User: The target is a thioredoxin domain-containing protein from Alphaproteobacteria, or possibly one domain of it.

Target sequence: MLKRFTAIFVFILATVGLSTNAQARSDEIYGFMSWDAAAVQAAIVNGEQVVVNVWAEWCPSCRAQRKTLHAVLQQNPDAYADVKVFAINIDDRPRPQQVGSHRISGSAARTTLIFFNGGVEVAVYGGQQAGQIADLLSF

Starting binder, a nanobody: EVQLVESGGGLVQAGESLRLSCAASGSDSSDMTFGWYRQPPGKQREGVAAIYASGVEGYAESVKGRFAISKANAKNTVYLQMNSLRPEDTAVYYCKVYVDGRLYWGQGTQVTVSS

Folding the sequences together gives this model.
């Protein structure tokens, strides 16, 4: 009786642990969501707080921008619990050509954050300091 | 305690312009983020425009190209220039300010655009 229950619990726990969304974790070290046009549009229409990150893996300033964004979100996770972060890798095919009013025009569009707060959209390009990102999330 | 005074609302015809003002008082900080929100009749309050402490501006899609936000830091005052007004721009407009880690709202000013 004891051996049978122990084997079942160990196997079930290991199987459940291995079946979690491993692809999302391996592709997004900061847990940013994969691009989903319908999900982004719905969130914007609902007035939710959305951040869209345009990046490339080969882009050092992109990696720095993503690290800073993640660090800001982690400084106050309860305050930012409802912030939805989506990522667009410019090397992905297909990729969106536009987000809100901002064009995604190839490699020049990288290192970009697009903020949607209550339906207000703003884009910032290049690296930002943590305080600037926190300010953009305050509204 | 920060206080906000909005002005510049009124009744105008479609295609005309208005300029809203919002003056913030009661803070020594010059690092203010300003925004304009509006509540159309029977709808939820929605964002219109923001100008951040850095000077970066943001707009709702429906007003982009028609409205312009600006600020006079020496006066702690934000402006909303509203051009090419449409009947759907009819709403109560609220100033919103983020300063010293806190959010403040104005009392609202009515804008009515007749066709």
């Amino acid at each position: 009786m004891l051996k049978r229950f122990t084997a079942i619990f160990v196997f079930i726990l290991a199987t459940v642990g291995l079946s979690t969304n491993a692809q999302a974790r391996s592709d997004e070290i900061y847990g940013f969501m994969s691009w989903d046009a319908a999900a982004v549009q719905a969130a914007i229409v609902n007035g939710e707080q959305v951040v869209v990150n345009v990046w490339a893996e080969w882009c050092p300033s992109c990696r720095a921008q993503r690290k800073t964004l993640h660090a800001v979100l982690q400084q106050n996770p309860d305050a930012y619990a409802d912030v939805k972060v989506f990522a667009i890798n410019i090397d992905d095919r297909p990729r969106p050509q536009q987000v809100g009013s901002h064009r995604i025009s190839g490699s020049a569009a990288r290192t970009t954050l697009i903020f949607f707060n209550g339906g207000v959209e703003v884009a910032v390009y290049g690296g930002q300091q943590a305080g600037q990102i926190a300010d953009l999330l305050s509204f | 305690e920060v206080q906000l005074v909005e002005s510049g609302g009124g009744l105008v015809q479609a295609g005309e312009s208005l300029r809203l003002s919002c003056a913030a008082s009661g803070s020594d900080s010059s690092d203010m983020t300003f925004g304009w929100y509006r509540q159309p009749p029977g709808k939820q309050r929605e964002g219109v425009a923001a100008i951040y402490a850095s000077g970066v501006e943001g707009y709702a899609e429906s007003v982009k190209g028609r409205f312009a936000i600006s600020k006079a830091n020496a006066k702690n005052t934000v402006y909303l220039q509203m051009n090419s007004l449409r009947p759907e721009d009819t709403a109560v407009y609220y100033c919103k300010v983020y300063v010293d880690g806190r959010l403040y709202w104005g009392q609202g000013t009515q804008v009515t655009v007749s066709s």

Where does the nanobody sit?

Expert: It covers the target's strand residues Glu121, Val122 and Val124, the loop at Gly118, and the chain's end from Asp135 to Phe139. The binder's Tyr52 lies against target Val122, Asp135, Leu136 and Phe139, and its Thr33, Tyr37, Ala50, Lys96 and Tyr98 also surround Phe139. Numbering is sequential along each chain, not by an antibody scheme. All structures and binding changes here are computed, with no measurement to confirm them.

User: Take that binder as the template, meaning the best design so far. Does the Thr33→Val variant outperform it at binding?

Expert: No, they are predicted to perform alike, so the template stays. In CDR1, valine gives up threonine's hydrogen bond to target Asp135 but still rests against Phe139, which suggests that this bond adds little.

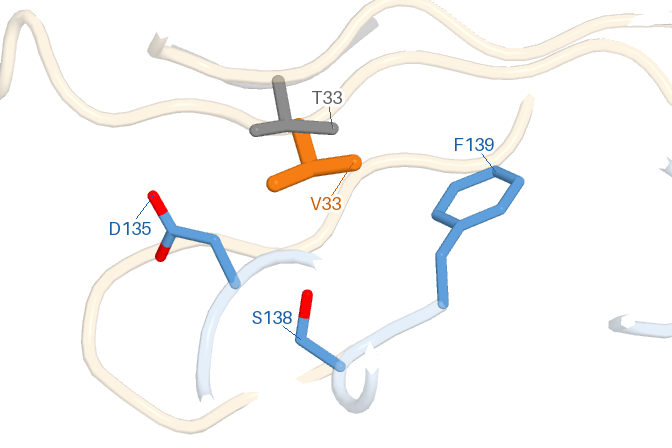
Thr33→Val, with the old side chain gray, the new one orange, and target Asp135, Ser138 and Phe139 blue. In every panel, a dashed line is a polar contact in that particular model; the description keeps to bonds found in a majority of the models.

User: How does Gly58→Asp change affinity for the target?

Expert: It is predicted to lower it sharply. Gly58 in CDR2 only grazes target Val120, Glu121 and Val122, yet with aspartate no reliable binding arrangement emerges. There may be no room for a side chain so near that strand.

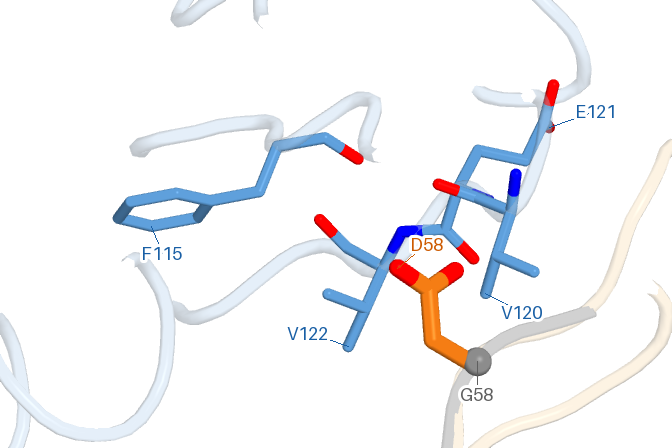
Gly58→Asp overlaid on the template's pose, with target Val120, Glu121 and Val122.

User: Does Phe34→Leu/Tyr52→Arg/Ser54→Arg/Glu57→Pro strengthen or weaken the complex?

Expert: It weakens the modelled complex greatly, leaving the binder's placement uncertain. Binder Phe34, Ser54 and Glu57 hardly reach the target, whereas Tyr52 in CDR2 covers a largely hydrophobic patch. Exchanging that ring for a charge is a plausible cause, but the four edits cannot be separated.

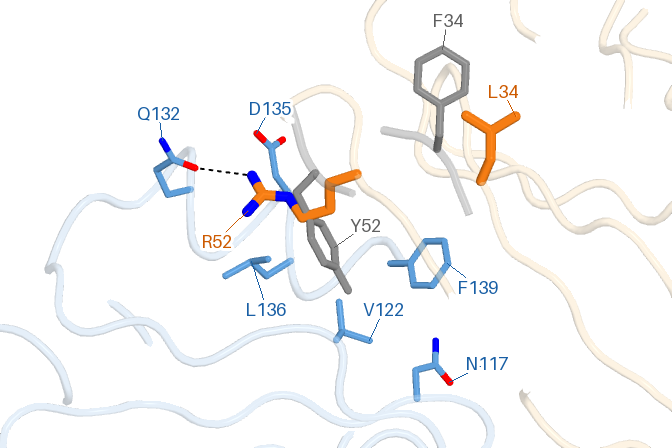
Tyr52→Arg/Phe34→Leu, with target Val122, Asp135, Leu136 and Phe139.

User: Is binding enhanced by Tyr52→Ser alone?

Expert: No, predicted binding is much diminished, and the variant has no dependable pose. Serine keeps a hydroxyl but is probably too small to span the target from Val122 to Leu136 and Phe139, as the ring does.

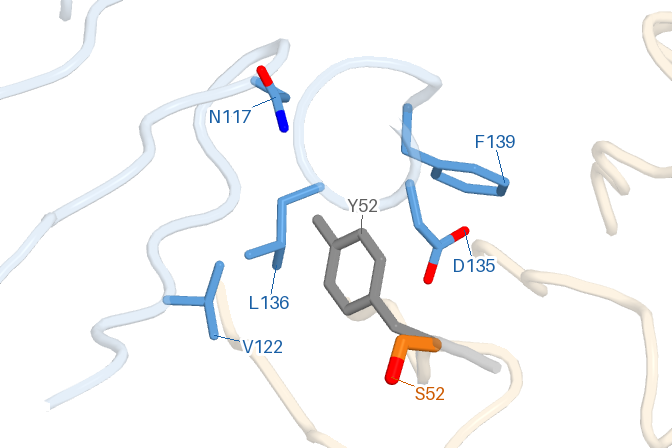
Tyr52→Ser overlaid on the template's pose, with target Val122, Leu136 and Phe139.

User: With Met32→Ile/Thr33→Val/Phe34→Met/Val56→Ile, is binding tightened or loosened?

Expert: Tightened, by the look of the prediction, and this becomes the template. In CDR1, Val33 trades the hydrogen bond to target Asp135 for simple contact and stays against Phe139. Binder position 32 still has no lasting contact, 34 still skims Phe139, and Ile56 in CDR2 meets target Val122 and Val124 more lightly than valine does.

Elsewhere, binder Lys96 gains a hydrogen bond to the Phe139 backbone, while binder Tyr98 loses its contact with Phe139 and binder Asp31 comes near the like-charged Asp135. A subtle reseating around the target's end may explain the gain, but no single edit can be credited.

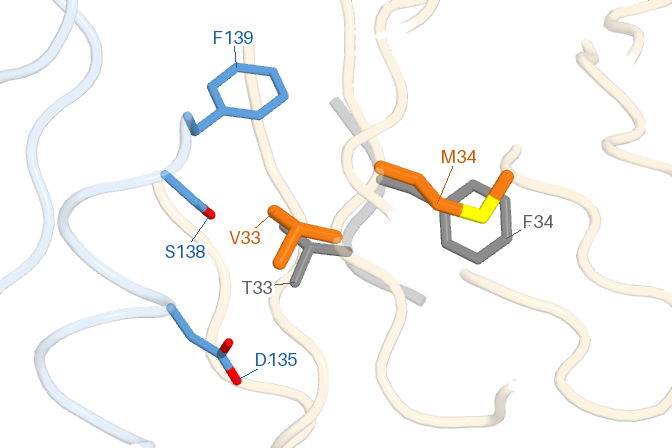
Thr33→Val/Phe34→Met, with target Asp135, Ser138 and Phe139.

User: After Lys96→Leu, does the nanobody bind more or less avidly?

Expert: Far less avidly, the prediction suggests, with no convincing pose. Lys96 in CDR3 both leans on target Phe139 and hydrogen-bonds to its backbone. Leucine offers only hydrocarbon, so the long reach and charged tip probably matter.

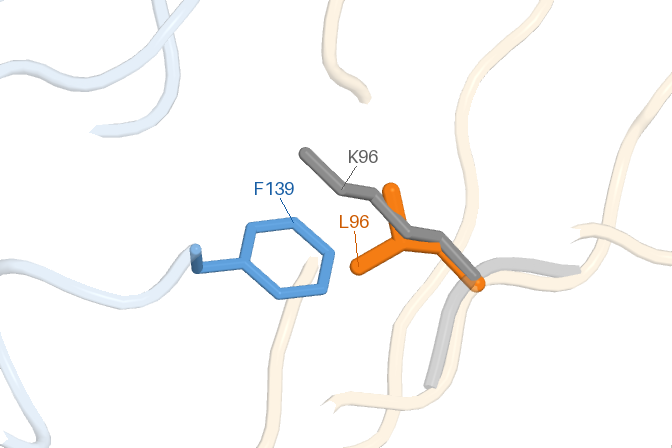
Lys96→Leu overlaid on the template's pose, with target Phe139.

User: Does the Gly58→Leu variant outperform the template?

Expert: No, it is predicted to underperform by a wide margin. Glycine's light touch on the target strand gives way to an unresolved placement. Since a greasy residue fares like an acidic one, the likely issue is bulk or backbone flexibility.

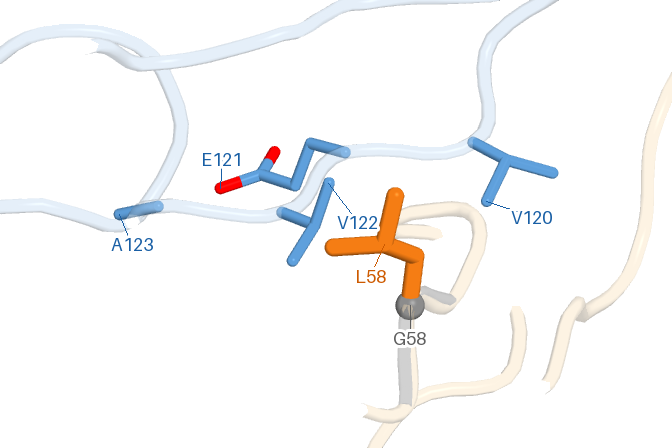
Gly58→Leu overlaid on the template's pose, with target Val120 through Ala123.

User: How does Glu57→Lys change affinity?

Expert: It probably leaves it unchanged, as computed, and is not carried forward. Either side chain at this CDR2 position only brushes target Val122, which may be why reversing the charge matters little. Binder Tyr52 gains a hydrogen bond to target Asn117 without evident benefit.

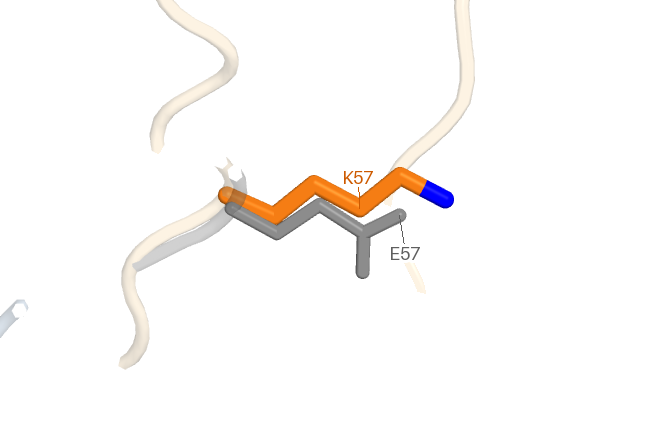
Glu57→Lys, with no target residue near enough to draw.

User: Does Tyr59→Leu strengthen or weaken the complex?

Expert: It is predicted to do neither, so the template keeps tyrosine. This CDR2 residue pairs with target Glu121 backbone to backbone, a hydrogen bond that leucine also makes. The bond from binder Tyr52 to target Asn117 appears here too.

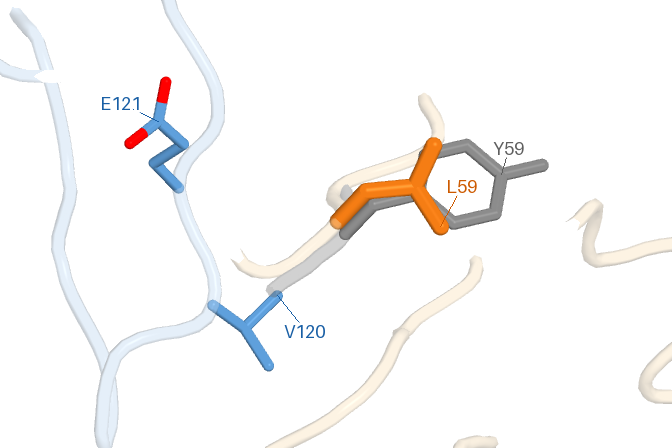
Tyr59→Leu, with target Val120 and Glu121.

User: Is binding enhanced by the Ala50→Leu variant?

Expert: No, modelled binding is greatly diminished. Leucine at this CDR2 position keeps alanine's contact with target Phe139 and adds Val120. Binder Tyr98 also returns to Phe139, and binder Asp31 is no longer close to target Asp135. However, binder Tyr52 comes off Phe139, and Lys96 loses its hydrogen bond there. The extra bulk seems to disturb how Phe139 is seated, outweighing the new contacts.

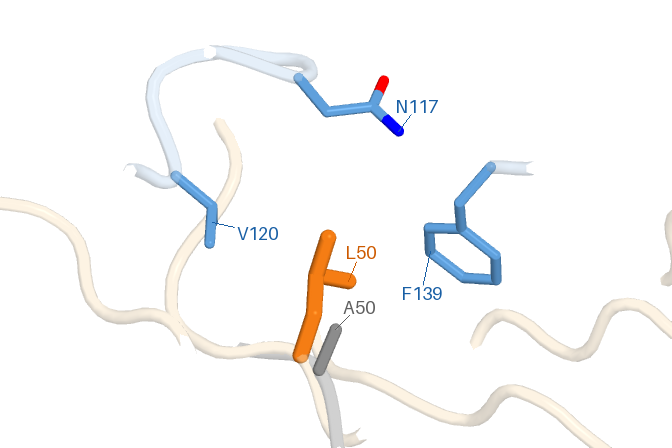
Ala50→Leu, with target Asn117, Val120 and Phe139.

User: With Gly58→Glu, is binding tightened or loosened?

Expert: Much loosened, going by the prediction, and no trustworthy pose remains. Glutamate joins aspartate and leucine in suggesting that the close approach to target Val120, Glu121 and Val122 depends on having no side chain here.

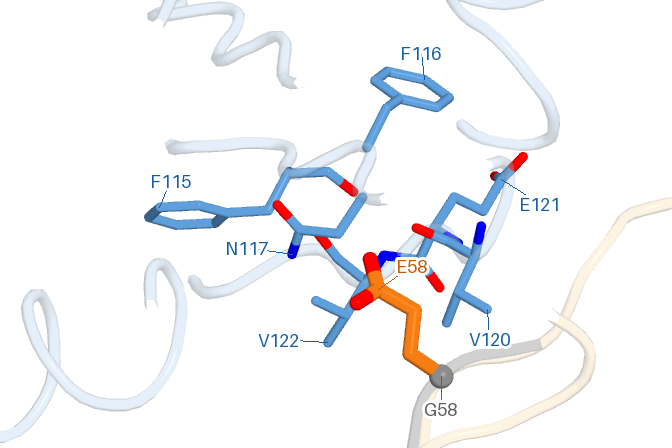
Gly58→Glu overlaid on the template's pose, with target Phe115, Val120, Glu121 and Val122.

User: After Tyr52→Glu, does the nanobody bind more or less avidly?

Expert: It is expected to bind far less avidly, and it cannot be placed reliably. The edit removes the ring from target Val122, Leu136 and Phe139 and would put a negative charge beside Asp135. Given the serine result, losing the ring may be explanation enough.

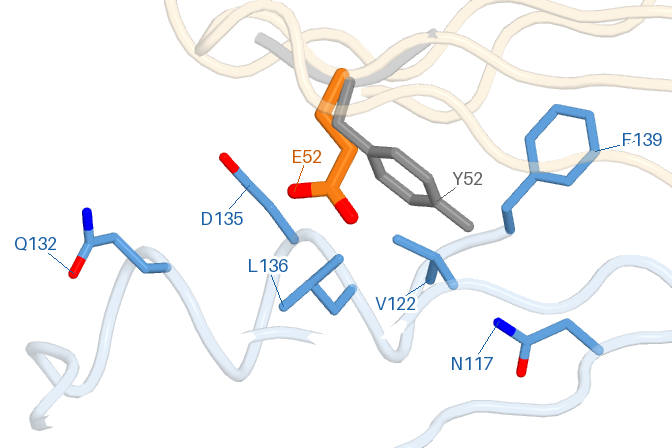
Tyr52→Glu overlaid on the template's pose, with target Val122, Asp135, Leu136 and Phe139.

User: Does the Leu103→His variant outperform the template?

Expert: Yes, it is predicted to outperform it, and becomes the new template. Like leucine, histidine at this CDR3 position only skims target Ser138, so its own contacts do not explain the gain. The effect may be indirect: binder Tyr52 gains a hydrogen bond to target Asn117, the binder's Ala53 backbone bonds to target Asp135, and binder Asp31 no longer sits near that negative charge.

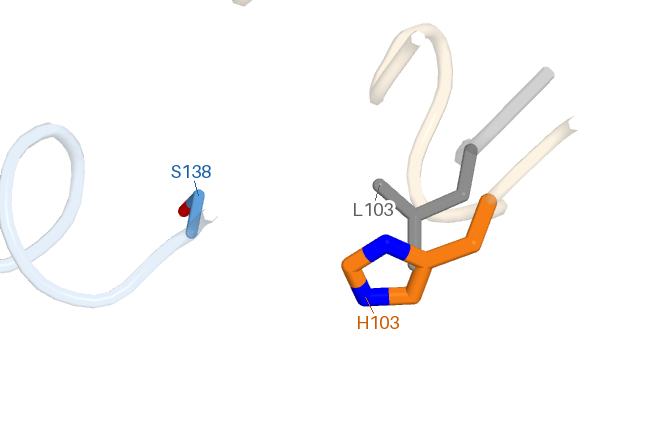
Leu103→His, with target Ser138.

User: How does Gly35→Glu/Ile56→Thr/Gly58→Asp/Tyr98→Val change affinity?

Expert: It lowers predicted affinity steeply, leaving no clear pose. In the template, Gly35 is just within reach of target Phe139, Ile56 rests on target Val122, and Tyr98 on target Ser138. Gly58→Asp, very damaging alone on the starting design, could account for this, so little can be concluded about the other edits.

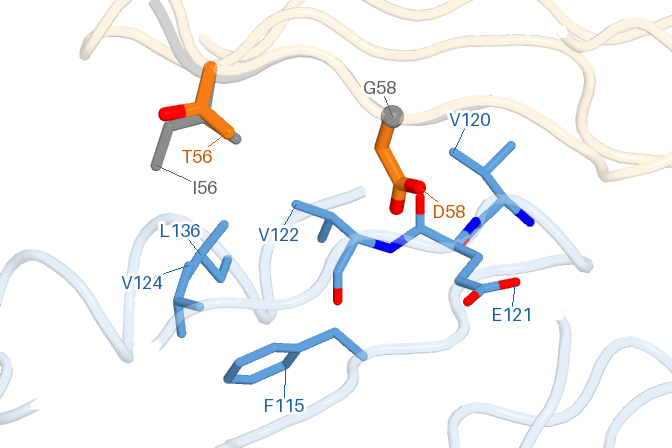
Gly58→Asp/Ile56→Thr overlaid on the template's pose, with target Val120, Glu121, Val122 and Val124.

User: Does Ala53→Val/Ser54→Thr/Tyr59→Gln/Lys96→Gly strengthen or weaken the complex?

Expert: It is computed to weaken it severely, with no well-defined arrangement. Binder Ala53 and Tyr59 use their backbones to bond to target Asp135 and Glu121, and binder Ser54 is peripheral. Removing lysine's hold on target Phe139 is the likeliest cause, given Lys96→Leu, though this variant does not isolate it.

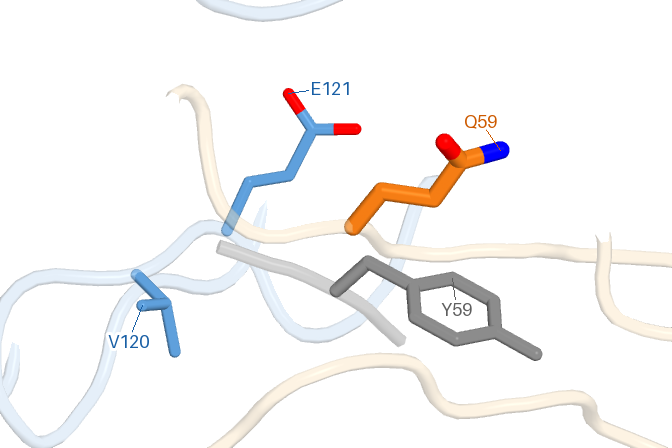
Tyr59→Gln, with target Val120 and Glu121.

User: Is binding enhanced by Val33→Asp/Tyr52→Phe/Ser54→Asp/Lys96→Arg?

Expert: No, it is predicted to be heavily diminished, and the pose becomes unreliable. Binder Val33, Tyr52 and Lys96 all touch target Phe139, and all change at once. The new aspartates might be repelled by target Asp135, and phenylalanine lacks the hydroxyl for bonding to target Asn117. Whether phenylalanine or arginine would be tolerated alone remains open.

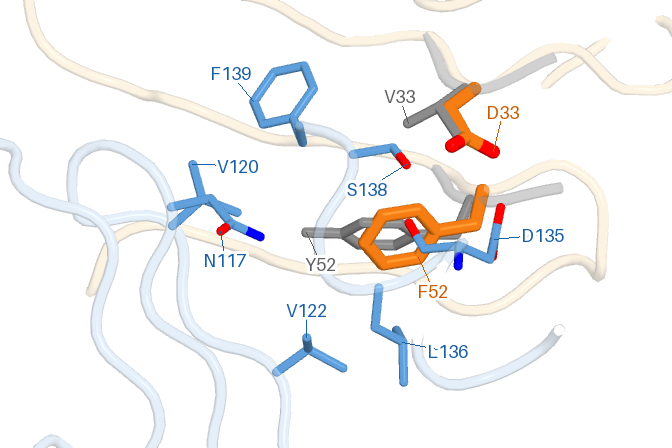
Tyr52→Phe/Val33→Asp overlaid on the template's pose, with target Asn117, Asp135 and Phe139.

User: With Asp31→Ile, is binding tightened or loosened?

Expert: Tightened, as modelled, and the edit joins the template. Neither residue at this CDR1 position makes a lasting target contact, but the interface shifts. Binder Ile32 now meets target Asp135, and binder Tyr52 and His103 hydrogen-bond to the backbones of target Leu136 and Ser138, respectively. In exchange, Tyr52 lets go of target Asn117 and Phe139, and binder Ala53 loses its bond to Asp135. Removing an acid from this loop may help it settle beside the acidic Asp135.

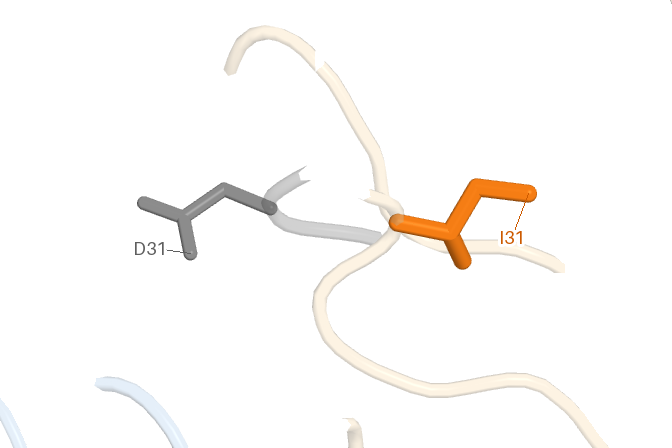
Asp31→Ile, with no target residue near enough to draw.

User: After Glu57→Arg, does the nanobody bind more or less avidly?

Expert: Apparently neither; predicted binding looks unchanged, and the template stays. Glutamate brushes target Glu121 and Val122, and arginine only Val122. As with lysine, a positive charge here seems to find no useful partner.

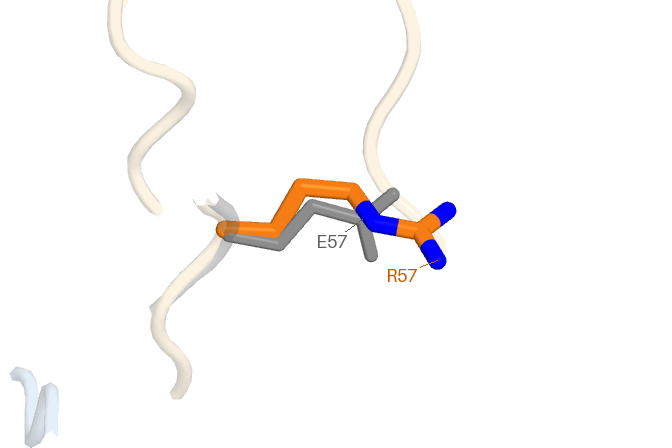
Glu57→Arg, with no target residue near enough to draw.

User: Which design is best overall?

Expert: The current template, carrying Asp31→Ile/Met32→Ile/Thr33→Val/Phe34→Met/Val56→Ile/Leu103→His. It is predicted to bind far better than the starting nanobody, and its interface is modelled with confidence.

Its sequence: EVQLVESGGGLVQAGESLRLSCAASGSDSSIIVMGWYRQPPGKQREGVAAIYASGIEGYAESVKGRFAISKANAKNTVYLQMNSLRPEDTAVYYCKVYVDGRHYWGQGTQVTVSS

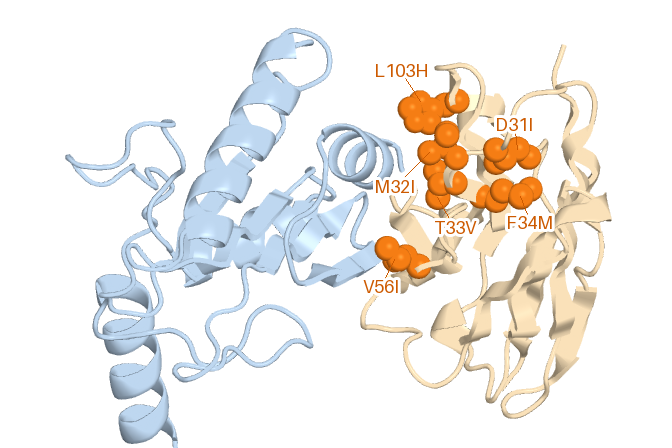
The whole final complex, with the target pale blue, the binder pale orange, and side chains that differ from the start as orange spheres.

User: What does this target want from a binder?

Expert: The predictions favor a snug pocket for target Phe139, lined by the binder's Val33, Tyr37, Ala50 and Lys96, with Tyr37 and Lys96 also bonding to its backbone. Within that pocket they favor a small side chain at 50 and lysine at 96, while 33 accepts threonine or valine. Next to it, they favor tyrosine's large ring at binder position 52, against target Asp135 and Leu136.

Along the target's loop and strand, much of the modelled recognition is through backbone: binder Gly47 pairs with target Gly118, and binder Tyr59 with target Glu121. Glycine is favored at binder position 58, while 57 and 59 tolerate the single edits tried. At the edges, the binder's Gln44 bonds to target Asn46, its Lys64 to target Ser101 and Glu121, and its His103 to target Ser138, though the two framework residues are untested.

The predictions also favor isoleucine over aspartate at binder position 31 and histidine over leucine at 103, apparently through shifts in other contacts. They argue against adding a side chain at 58, adding bulk at 50, putting a small or charged residue at 52, or removing the lysine at 96.